The target is an HPt domain-containing protein from Rhodospirillaceae bacterium, and the sequence used here may be one domain of it. HPt domains are known as small helical proteins that pass phosphoryl groups along bacterial signalling relays. Target sequence: MASEPGPAIDLDHLGIYTQGNRDLELELLTMFLPNAQGYVDAMAEQAEVVHDSEAWWMSAHSLKGVSLGVGAGQLAELAEAAELLRDGAAHRRQEQIAALRSALERVRRFVAELG

The binder is a minibinder of 94 residues, and its starting sequence, the first incumbent, is: MLKRFLEALIKALEKAKKQSSGIEAEVLEDVIEQLIEIAETEDEEEIGKRLEKVHKESVELYEKHGIPESKAFAQLTLVADIAINERKEKIAKQ

Predicted complex (target, then binder):
């Protein structure tokens, strides 16, 4: 059973940094989404062809950092788990990519409903 | 836009510094001083370059001293990531 995650974005967390400014929140989230998608896509390419554990880790680490920044707790947890798969089996990395894509879609829907 | 993100980031890092001690507090103080200086810069491209540098140096110091990353540090990562990708988009359009 997939965990019942909290909201896709913790707006209380994000509001601390934006001081409740909705325009600033939307700008951050709108810029975050394509960058996060890019990290996931890069990891997916590396999981299938040639594993470069440094490139995998760097993409996962970046995704974790930006996810924590916007308050995307589920994405951040999954990205941290991906960091730990740096030397893991390829099928585990592929499963992690599927989880990351699902969590990112939750965030995308959340942002679309805000805007 | 980066300036508004910087102002919010500075406030968040000041709170994190108050909750820290030792080497972490020293690193955060240095980061905050640099961010204040960057926020006074009028050239947005220069802001992005300086922010990327501050972030990279901070990551290196955190790793060197084994300091766990805070929620406020994650915000620095986010703002730096935005600045990096904005510069890449501008270059791609030239």
């Amino acid at each position: 059973m997939a965990s019942e995650p909290g909201p896709a974005i913790d707006l209380d967390h994000l509001g601390i940094y934006t001081q409740g400014n909705r325009d600033l929140e939307l700008e951050l989230l709108t810029m975050f989404l394509p960058n996060a998608q890019g990290y996931v896509d890069a990891m997916a390419e590396q999981a299938e062809v040639v594993h470069d554990s440094e490139a995998w880790w760097m993409s996962a680490h970046s995704l974790k950092g930006v996810s924590l920044g916007v308050g995307a707790g589920q994405l951040a947890e999954l990205a941290e788990a991906a960091e730990l798969l740096r030397d893991g089996a390829a099928h585990r990395r592929q499963e992690q990519i599927a989880a990351l894509r699902s969590a990112l879609e939750r965030v995308r829907r959340f942002v679309a409903e805000l805007g | 836009m980066l300036k508004r993100f910087l102002e919010a980031l500075i406030k968040a890092l000041e709170k994190a510094k108050k909750q820290s001690s030792g080497i972490e507090a020293e690193v955060l103080e240095d980061v905050i001083e640099q961010l204040i200086e960057i926020a006074e810069t009028e050239d947005e491209e220069e802001i992005g370059k300086r922010l990327e540098k501050v972030h990279k140096e901070s990551v290196e110091l955190y790793e060197k001293h084994g300091i766990p990353e805070s929620k406020a540090f994650a915000q620095l990562t986010l703002v730096a990531d935005i600045a990096i990708n904005e510069r890449k988009e501008k270059i791609a359009k030239q």

The site on the target is built almost entirely from helices. Much of it is greasy: I16, L24, L28, M31, F32, V66, L68 and V70 offer hydrophobic surface, and Y17 adds an aromatic ring. Two glycines, G65 and G69, leave low spots with no side chain. Polar groups sit among and around these, namely H13, T18, Q19, E27, N35, Y39 and H61. The starting binder meets this surface mainly with its helix 1 and helix 4. Every structure and every outcome described here comes from a structure prediction model; no assay has measured any of it.

Each candidate changes the incumbent of the moment, and a candidate that does better takes its place.

What does the incumbent do with E69K/N85Q? The first substitution turns a loop residue from negative to positive; the second lengthens a polar side chain on helix 4.

Result: the candidate is expected to be a weaker binder, so the incumbent stays. Binder N85 lies against target N35, while E69 has no lasting contact. Neither new side chain is placed with confidence. The longer Q85 may suit the spot near N35 less well, but the pair cannot be separated.

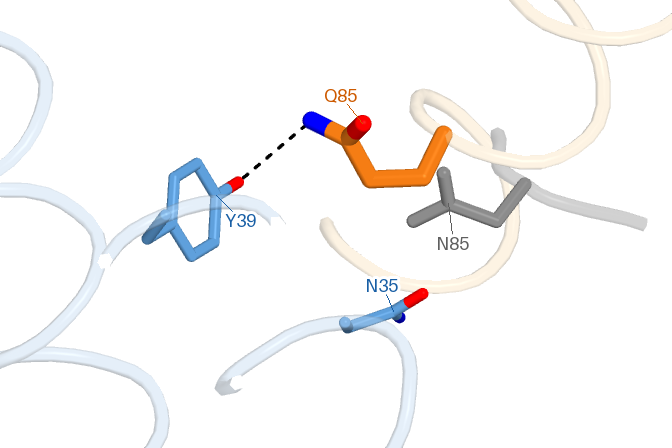
Close-up of N85Q, with the old side chain in gray, the new one in orange and target residues N35 and Y39 in blue. These views use one predicted model apiece and draw its polar contacts as dashes; the text counts only contacts that most of the models share.

How does E86R, a reversal of charge on helix 4, alter the computed binding?

Result: hardly at all; the substitution is predicted to be neutral, and the incumbent is kept. Binder E86 rests against target M31, and R86 does the same. Since M31 is uncharged, the sign of the charge beside it probably matters little.

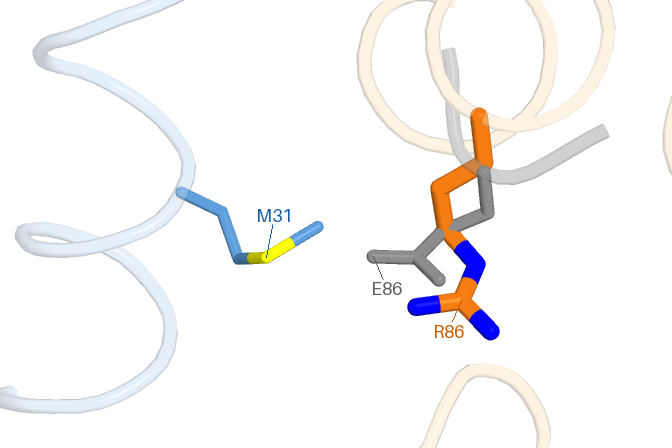
Close-up of E86R beside target residue M31.

What follows from F5E/G22S, which puts a negative charge in place of an aromatic ring on helix 1 and a small polar residue in place of a loop glycine?

Result: computed binding goes down by a wide margin, and the incumbent remains. Binder F5 nestles among target L24, E27, L28 and M31, whereas G22 makes no lasting contact. The model is unsure of both new side chains. A likely reason is that a charged E5 is a poor match for three greasy neighbours and an acidic E27, though G22S came along with it.

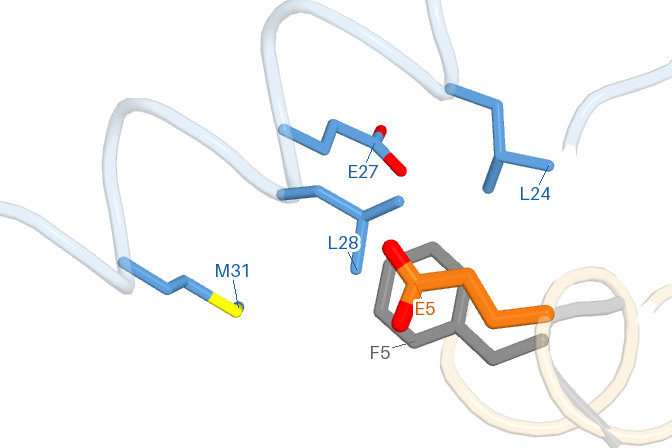
Close-up of F5E, laid onto the earlier design's pose, with target residues L24, E27, L28 and M31.

Can helix 1 and helix 4 both take bulkier side chains, as in A8I/E86Y?

Result: this candidate is predicted to be deleterious, and the incumbent holds. Binder A8 sits against target Y17 and E86 against M31. In the candidate, neither I8 nor Y86 has a trustworthy position. Extra bulk at one or both places may be hard to fit, but the contacts do not say which substitution is responsible.

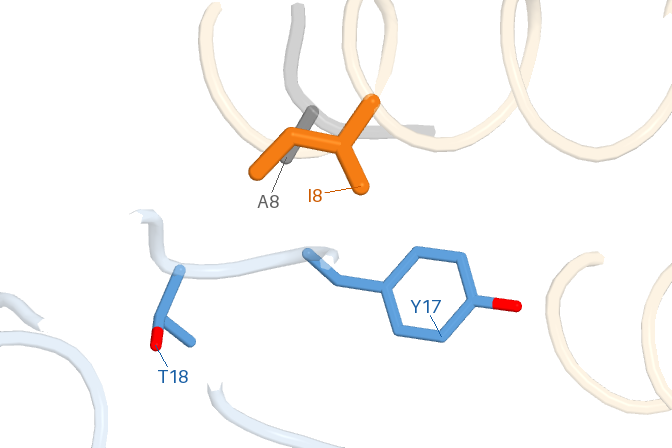
Close-up of A8I with target residues Y17 and T18.

What becomes of helix 4 with L78Y/D81P, a larger aromatic for a leucine and a proline for an aspartate?

Result: the candidate is expected to be a much weaker binder, and it is set aside. Binder L78 fits against target V66, G69 and V70, while D81 hydrogen-bonds to N35 and Y39 and also touches Y39 and V66. Neither replacement is confidently placed. Proline cannot offer the hydrogen bonds of an aspartate side chain, which probably contributes; the share due to L78Y is unknown.

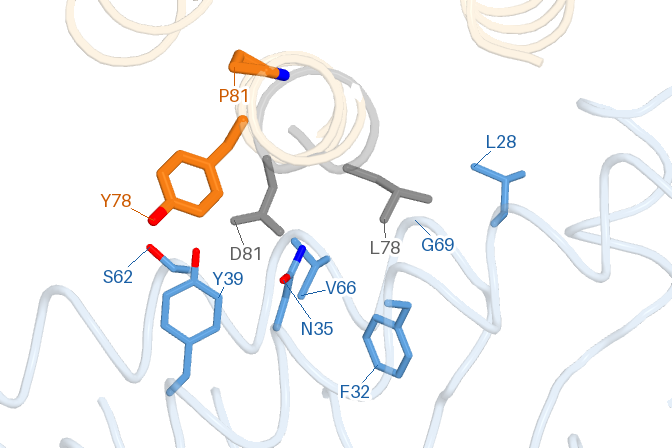
Close-up of L78Y and D81P, laid onto the earlier design's pose, with target residues L28, F32, N35, Y39, S62, V66 and G69.

What is the effect of K71P/Q75F, which brings a proline and an aromatic ring to helix 4 in place of a charged and a polar residue?

Result: computed binding goes up, and both substitutions are carried forward in a new incumbent. Binder K71 touches target H13 and makes a backbone hydrogen bond to Y17; P71 keeps only that bond. Q75 meets Y17 alone, but F75 reaches both Y17 and L28. Elsewhere, binder M1 lets go of M31. The aromatic, greasy F75 probably suits Y17 and L28 better than a polar side chain, although the two changes are not tested apart.

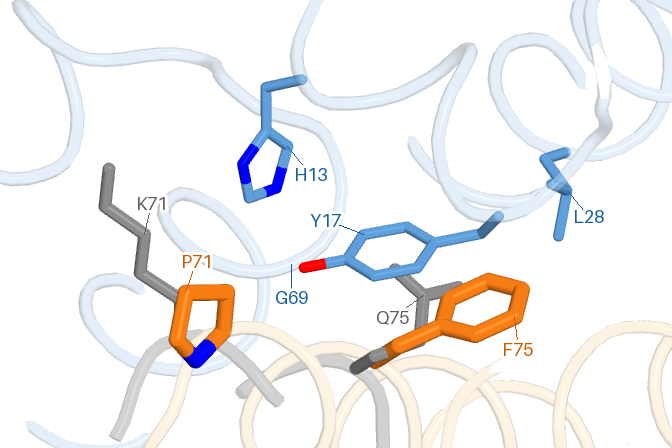
Close-up of Q75F and K71P with target residues H13, Y17, L28 and G69.

How does the incumbent respond to F5Y/E86K, one substitution adding a hydroxyl to an aromatic ring and the other reversing a charge?

Result: the candidate is predicted to be deleterious, so the incumbent is unchanged. Y5 keeps all of F5's contacts with target L24, E27, L28 and M31, and adds a hydrogen bond to E27. K86, however, has no lasting contact, where E86 rested against M31. The added polar group may sit poorly in a mostly greasy pocket, but the loss at position 86 is an equally open explanation.

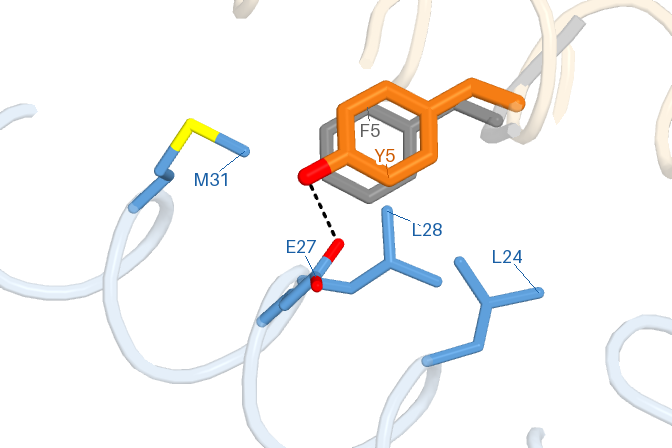
Close-up of F5Y with target residues L24, E27, L28 and M31.

On helix 1, what does A8Y do when a small alanine gives way to a large aromatic residue?

Result: very little, as the substitution is predicted to be neutral and the incumbent stays. Binder A8 only grazes target Y17 and L24. Y8 covers T18, Q19 and L24 and hydrogen-bonds to N21, yet these additional contacts bring no predicted gain. The contacts alone do not explain why.

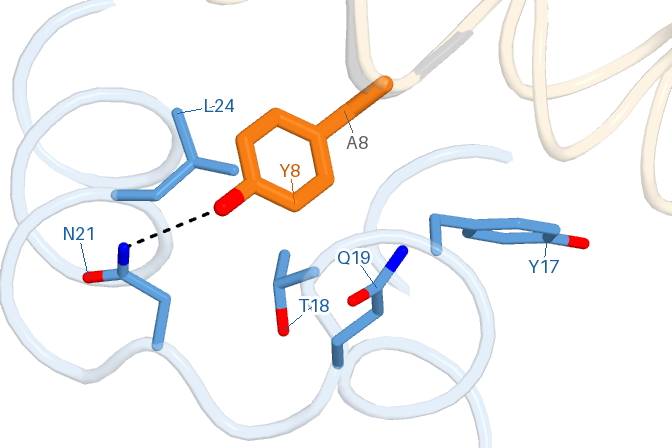
Close-up of A8Y with target residues Y17, T18, Q19, N21 and L24.

What does A74G do to helix 4, where it removes the side chain altogether?

Result: the candidate is expected to be a stronger binder and becomes the incumbent, with G74 carried forward. Binder A74 gives up its contact with target L68, and G74 only lightly meets G65, V66 and G69. Around it, K11 now touches Q19, K15 touches I16 and E69 hydrogen-bonds to H61. In exchange, P71 drops its backbone bond to Y17, T77 leaves G65 and L78 leaves G69. The smaller residue probably lets the binder settle differently on the target, to overall benefit.

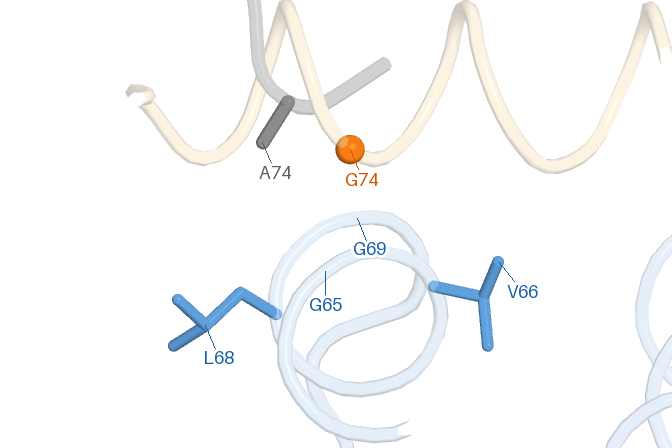
Close-up of A74G with target residues G65, V66, L68 and G69.

What happens with R4E/F75Y, a charge reversal on helix 1 joined to a hydroxyl added on helix 4?

Result: computed binding goes down sharply, and the incumbent is retained. Binder R4 forms a salt bridge with target E27; E4 merely skims L24. Y75 still meets Y17 but exchanges L28 for G69. M1 gains L24, A8 gains Y17 and E63 gains W57, while K11 loses Q19, K15 loses I16 and P71 loses L68. Placing a negative charge where a positive one faced E27 likely hurts, though F75Y may share the blame.

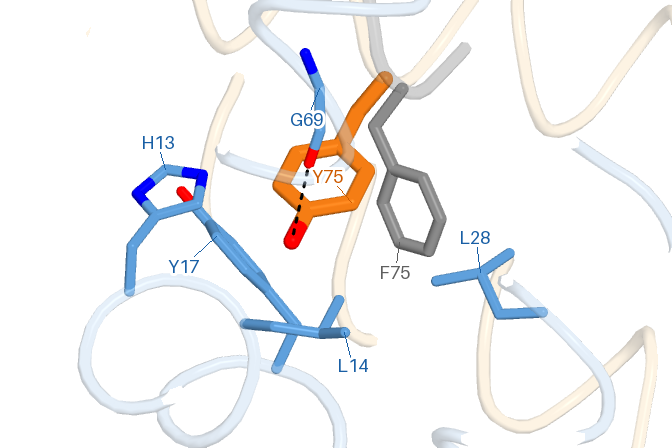
Close-up of F75Y with target residues H13, L14, Y17, L28 and G69.

Is a ring needed at position 5 of helix 1, or will a branched aliphatic side chain do, as in F5I?

Result: the candidate is expected to be a far weaker binder, and the incumbent stands. Binder F5 touches target L24, E27, L28 and M31, but I5 reaches only L28 and M31. P71 shifts from L68 to H13, and K11 loses Q19. Being smaller than phenylalanine, isoleucine probably fills this pocket less completely. No other substitution is present to confuse the reading.

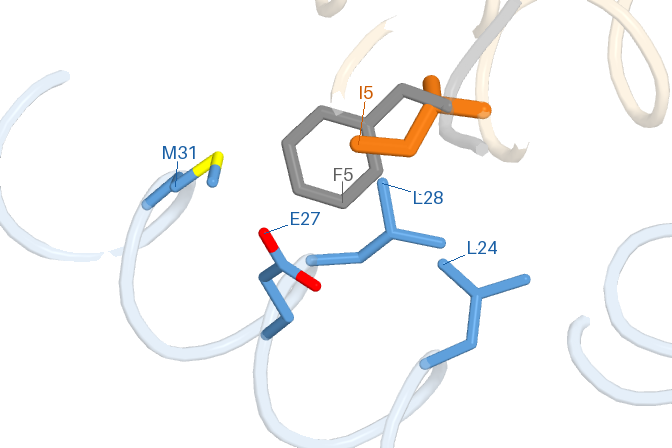
Close-up of F5I with target residues L24, E27, L28 and M31.

What does T77L bring to helix 4, with its larger and greasier side chain?

Result: the substitution is predicted to be strongly deleterious, and the incumbent persists. Binder T77 lies against target V66, and L77 lies against both V66 and S62. Elsewhere K11 parts from Q19, K15 from I16 and P71 from L68. The likely reason is size: the bulkier residue gains one neighbour while contacts are lost around it.

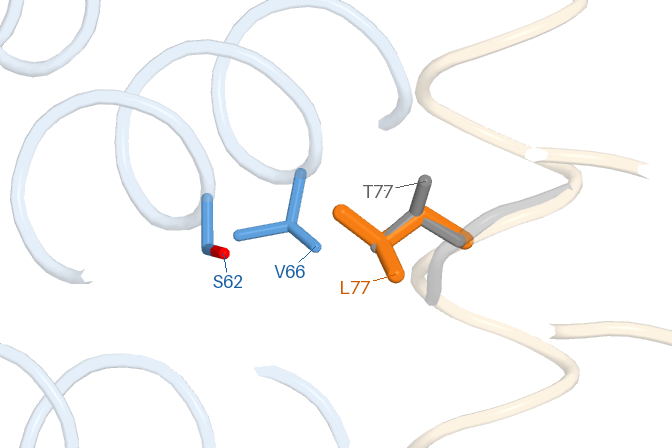
Close-up of T77L with target residues S62 and V66.

How does the incumbent fare with F5E/P71I, a charge on helix 1 and a flexible aliphatic residue for the proline on helix 4?

Result: computed binding goes down heavily, and neither substitution is kept. Binder F5 again covers target L24, E27, L28 and M31, and P71 lies against L68. The model places neither E5 nor I71 reliably. A charge in the greasy pocket at position 5 is a plausible cause, but P71I is not tested alone.

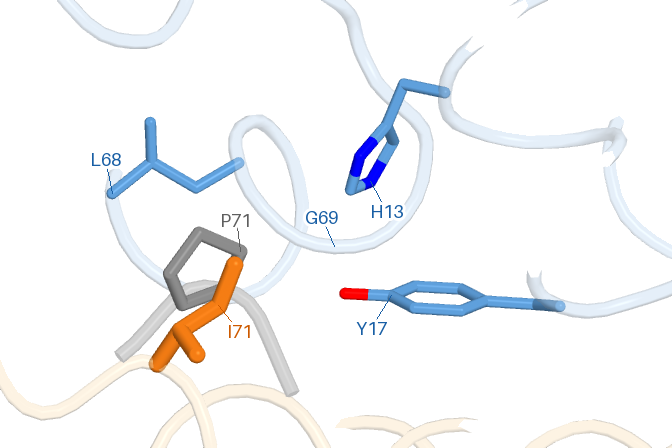
Close-up of P71I, laid onto the earlier design's pose, with target residues H13, Y17, L68 and G69.

What is the consequence of F75S/I82T, which puts two small polar side chains on helix 4?

Result: the candidate is predicted to be highly deleterious, leaving the incumbent in place. Binder F75 meets target Y17 and L28, while S75 just skims G69. T82 retains I82's contact with M31 and adds a hydrogen bond to N35. Contacts from K11 to Q19, E69 to H61 and P71 to L68 all disappear. Serine is probably too small and polar to replace the ring, though I82T may add to the damage.

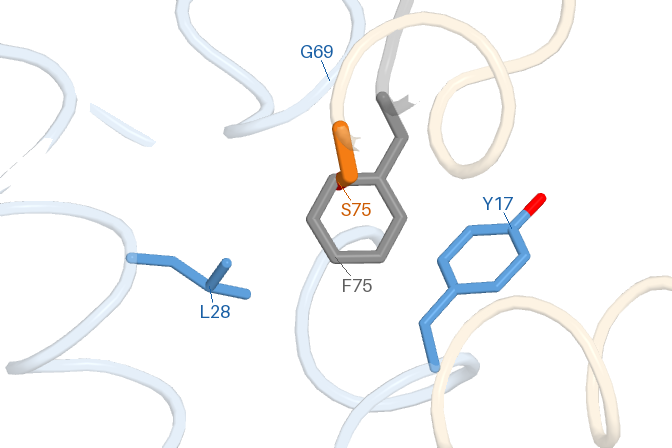
Close-up of F75S with target residues Y17, L28 and G69.

What does E69N/F75V do, trading a charged loop residue for a neutral one and an aromatic ring for a small aliphatic group?

Result: the candidate is expected to be a much weaker binder, so the incumbent carries on. Binder E69 touches target H61 and hydrogen-bonds to it, and F75 covers Y17 and L28. Neither N69 nor V75 settles into a position the model trusts. Loss of the acidic group and loss of the ring are both reasonable causes, and this pair cannot rank them.

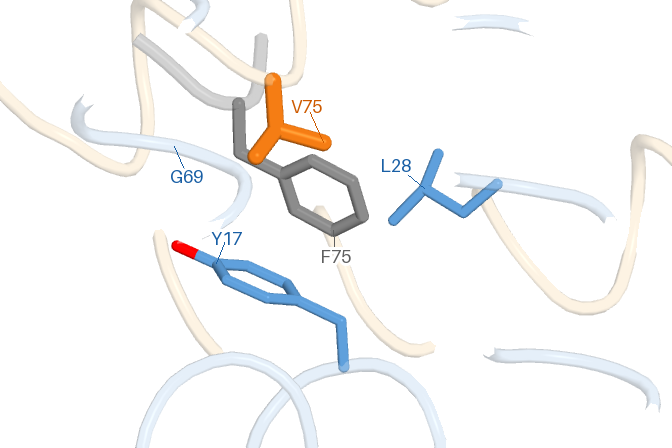
Close-up of F75V with target residues Y17, L28 and G69.

Where does K11R/I36K lead, with one positive residue swapped for another on helix 1 and a greasy residue swapped for a positive one on helix 2?

Result: computed binding goes up, and the candidate becomes the incumbent, carrying both substitutions. Binder K11 touches target Q19 and hydrogen-bonds to it. R11 keeps both and adds a hydrogen bond to the backbone of Y17. Position 36 has no lasting contact before or after. A8 also gains Y17, and F75 gains G69. Arginine's greater capacity for hydrogen bonding probably helps, but the contribution of I36K is not isolated.

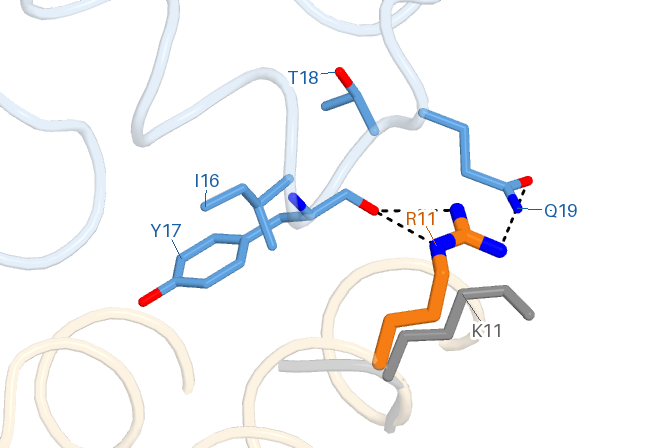
Close-up of K11R with target residues I16, Y17, T18 and Q19.

What comes of K15M/P71V, an uncharged side chain for a lysine on helix 1 and valine for the proline on helix 4?

Result: the candidate is predicted to be deleterious by a large margin, and the incumbent is untouched. M15 still touches target I16, as K15 does. V71 turns up against H13, where P71 lies against L68. The backbone hydrogen bond from binder A72 to Y17 is gone, as is D81's contact with N35. The disturbance around position 71 may matter most, since M15 keeps its neighbour, but that remains a guess.

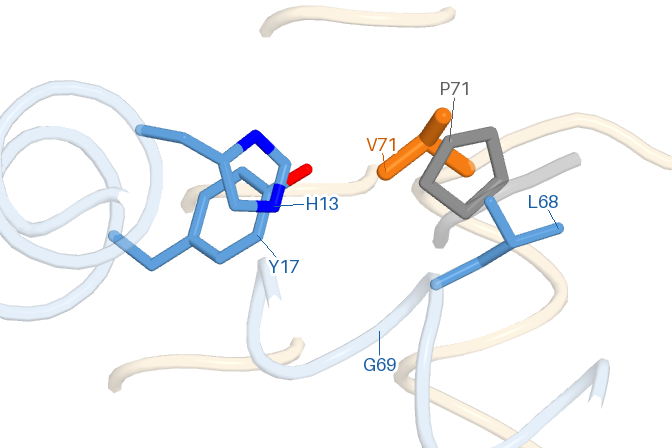
Close-up of P71V with target residues H13, Y17, L68 and G69.

What changes with I38A/E86L, a smaller residue on helix 2 and a greasy one for a charged one on helix 4?

Result: the candidate is expected to be a stronger binder, and both substitutions pass into the new incumbent. Binder E86 only brushes target M31, whereas L86 rests firmly against it. Position 38 has no lasting contact either way, and M1 loses M31. A greasy leucine is a natural partner for methionine, which probably helps; any effect of I38A is left unresolved.

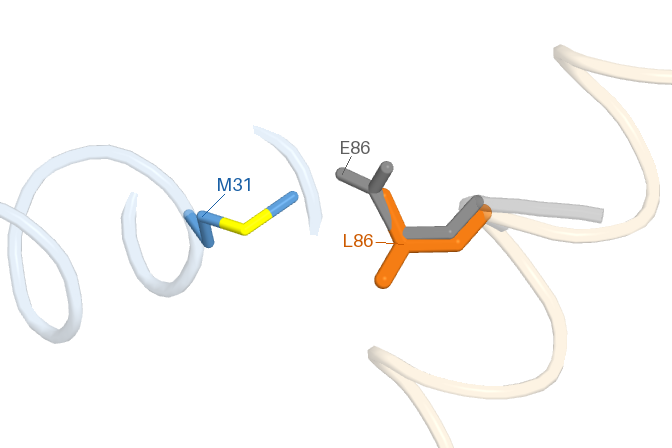
Close-up of E86L with target residue M31.

And how does helix 4 take G74K/I82L, a long charged side chain for a glycine and one aliphatic residue for another of the same size?

Result: computed binding goes down by a large amount, and the incumbent survives. Binder G74 only lightly meets target G65, V66 and G69, while K74 lies against L68. L82 keeps I82's contact with M31. P71 gains a backbone hydrogen bond to Y17, and L78 gains G69 and V70, but A8 loses Y17, K15 loses I16 and E69 loses its bond to H61. The bulk and charge of K74 are the likelier problem, without being proven so.

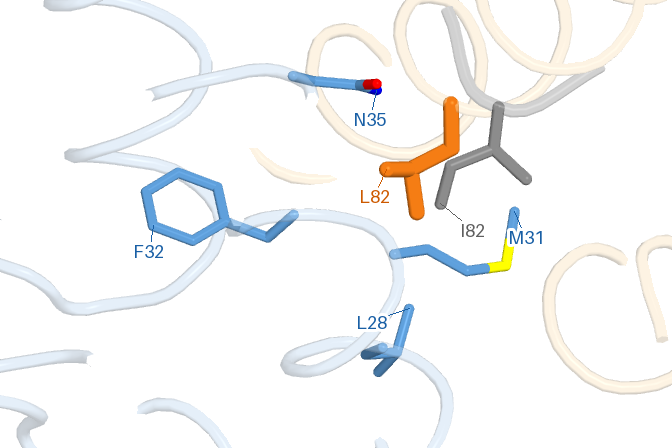
Close-up of I82L with target residues L28, M31, F32 and N35.

The overall best is therefore the incumbent carrying K11R/I36K/I38A/K71P/A74G/Q75F/E86L, which is predicted to bind far better than the starting design. Final sequence: MLKRFLEALIRALEKAKKQSSGIEAEVLEDVIEQLKEAAETEDEEEIGKRLEKVHKESVELYEKHGIPESPAFGFLTLVADIAINLRKEKIAKQ

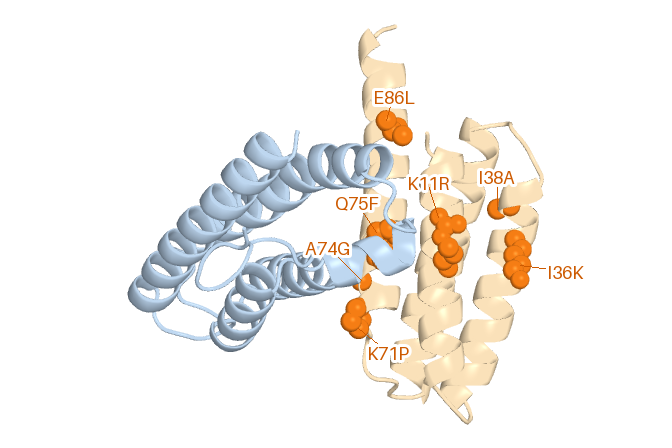
The whole final complex, with the target in pale blue, the binder in pale orange and the side chains that differ from the start as orange spheres.

What, then, does this target want from a binder? The predictions favor a greasy, well-filled contact along two helices, with a few polar groups at chosen points.

On helix 1, position 5 calls for phenylalanine, set among target L24, E27, L28 and M31. Isoleucine alone is predicted to be much worse, and both candidates with glutamate there fall far. Tyrosine also does worse, but only alongside another change. Position 4 seems to want a positive charge facing target E27, and position 11 an arginine reaching Q19 and the backbone of Y17; both lessons come from paired substitutions. Position 8 gains nothing from tyrosine, so a small alanine is enough.

On helix 4, position 75 favors phenylalanine against target Y17, L28 and G69. Tyrosine, serine and valine all accompany large predicted losses, each with a partner. Position 74 favors glycine: removing alanine's side chain helps by itself, and the candidate with lysine there falls far. Position 77 should stay threonine, since leucine alone costs a great deal. Proline at 71 appears in every later incumbent, and the candidates with isoleucine or valine there do badly, though never as single changes. Position 86 favors leucine against target M31; arginine in place of the original glutamate is neutral.

Leucine at 78, aspartate at 81, which hydrogen-bonds to target N35 and Y39, and isoleucine at 82 are best left alone, though each was altered only in company. The same caution covers glutamate at 69, whose partner is target H61.

What to avoid is charge in the pocket around position 5, bulk at positions 74 and 77, and the assumption that more contacts mean a better design. A8Y and T77L both add neighbours, and neither is predicted to help.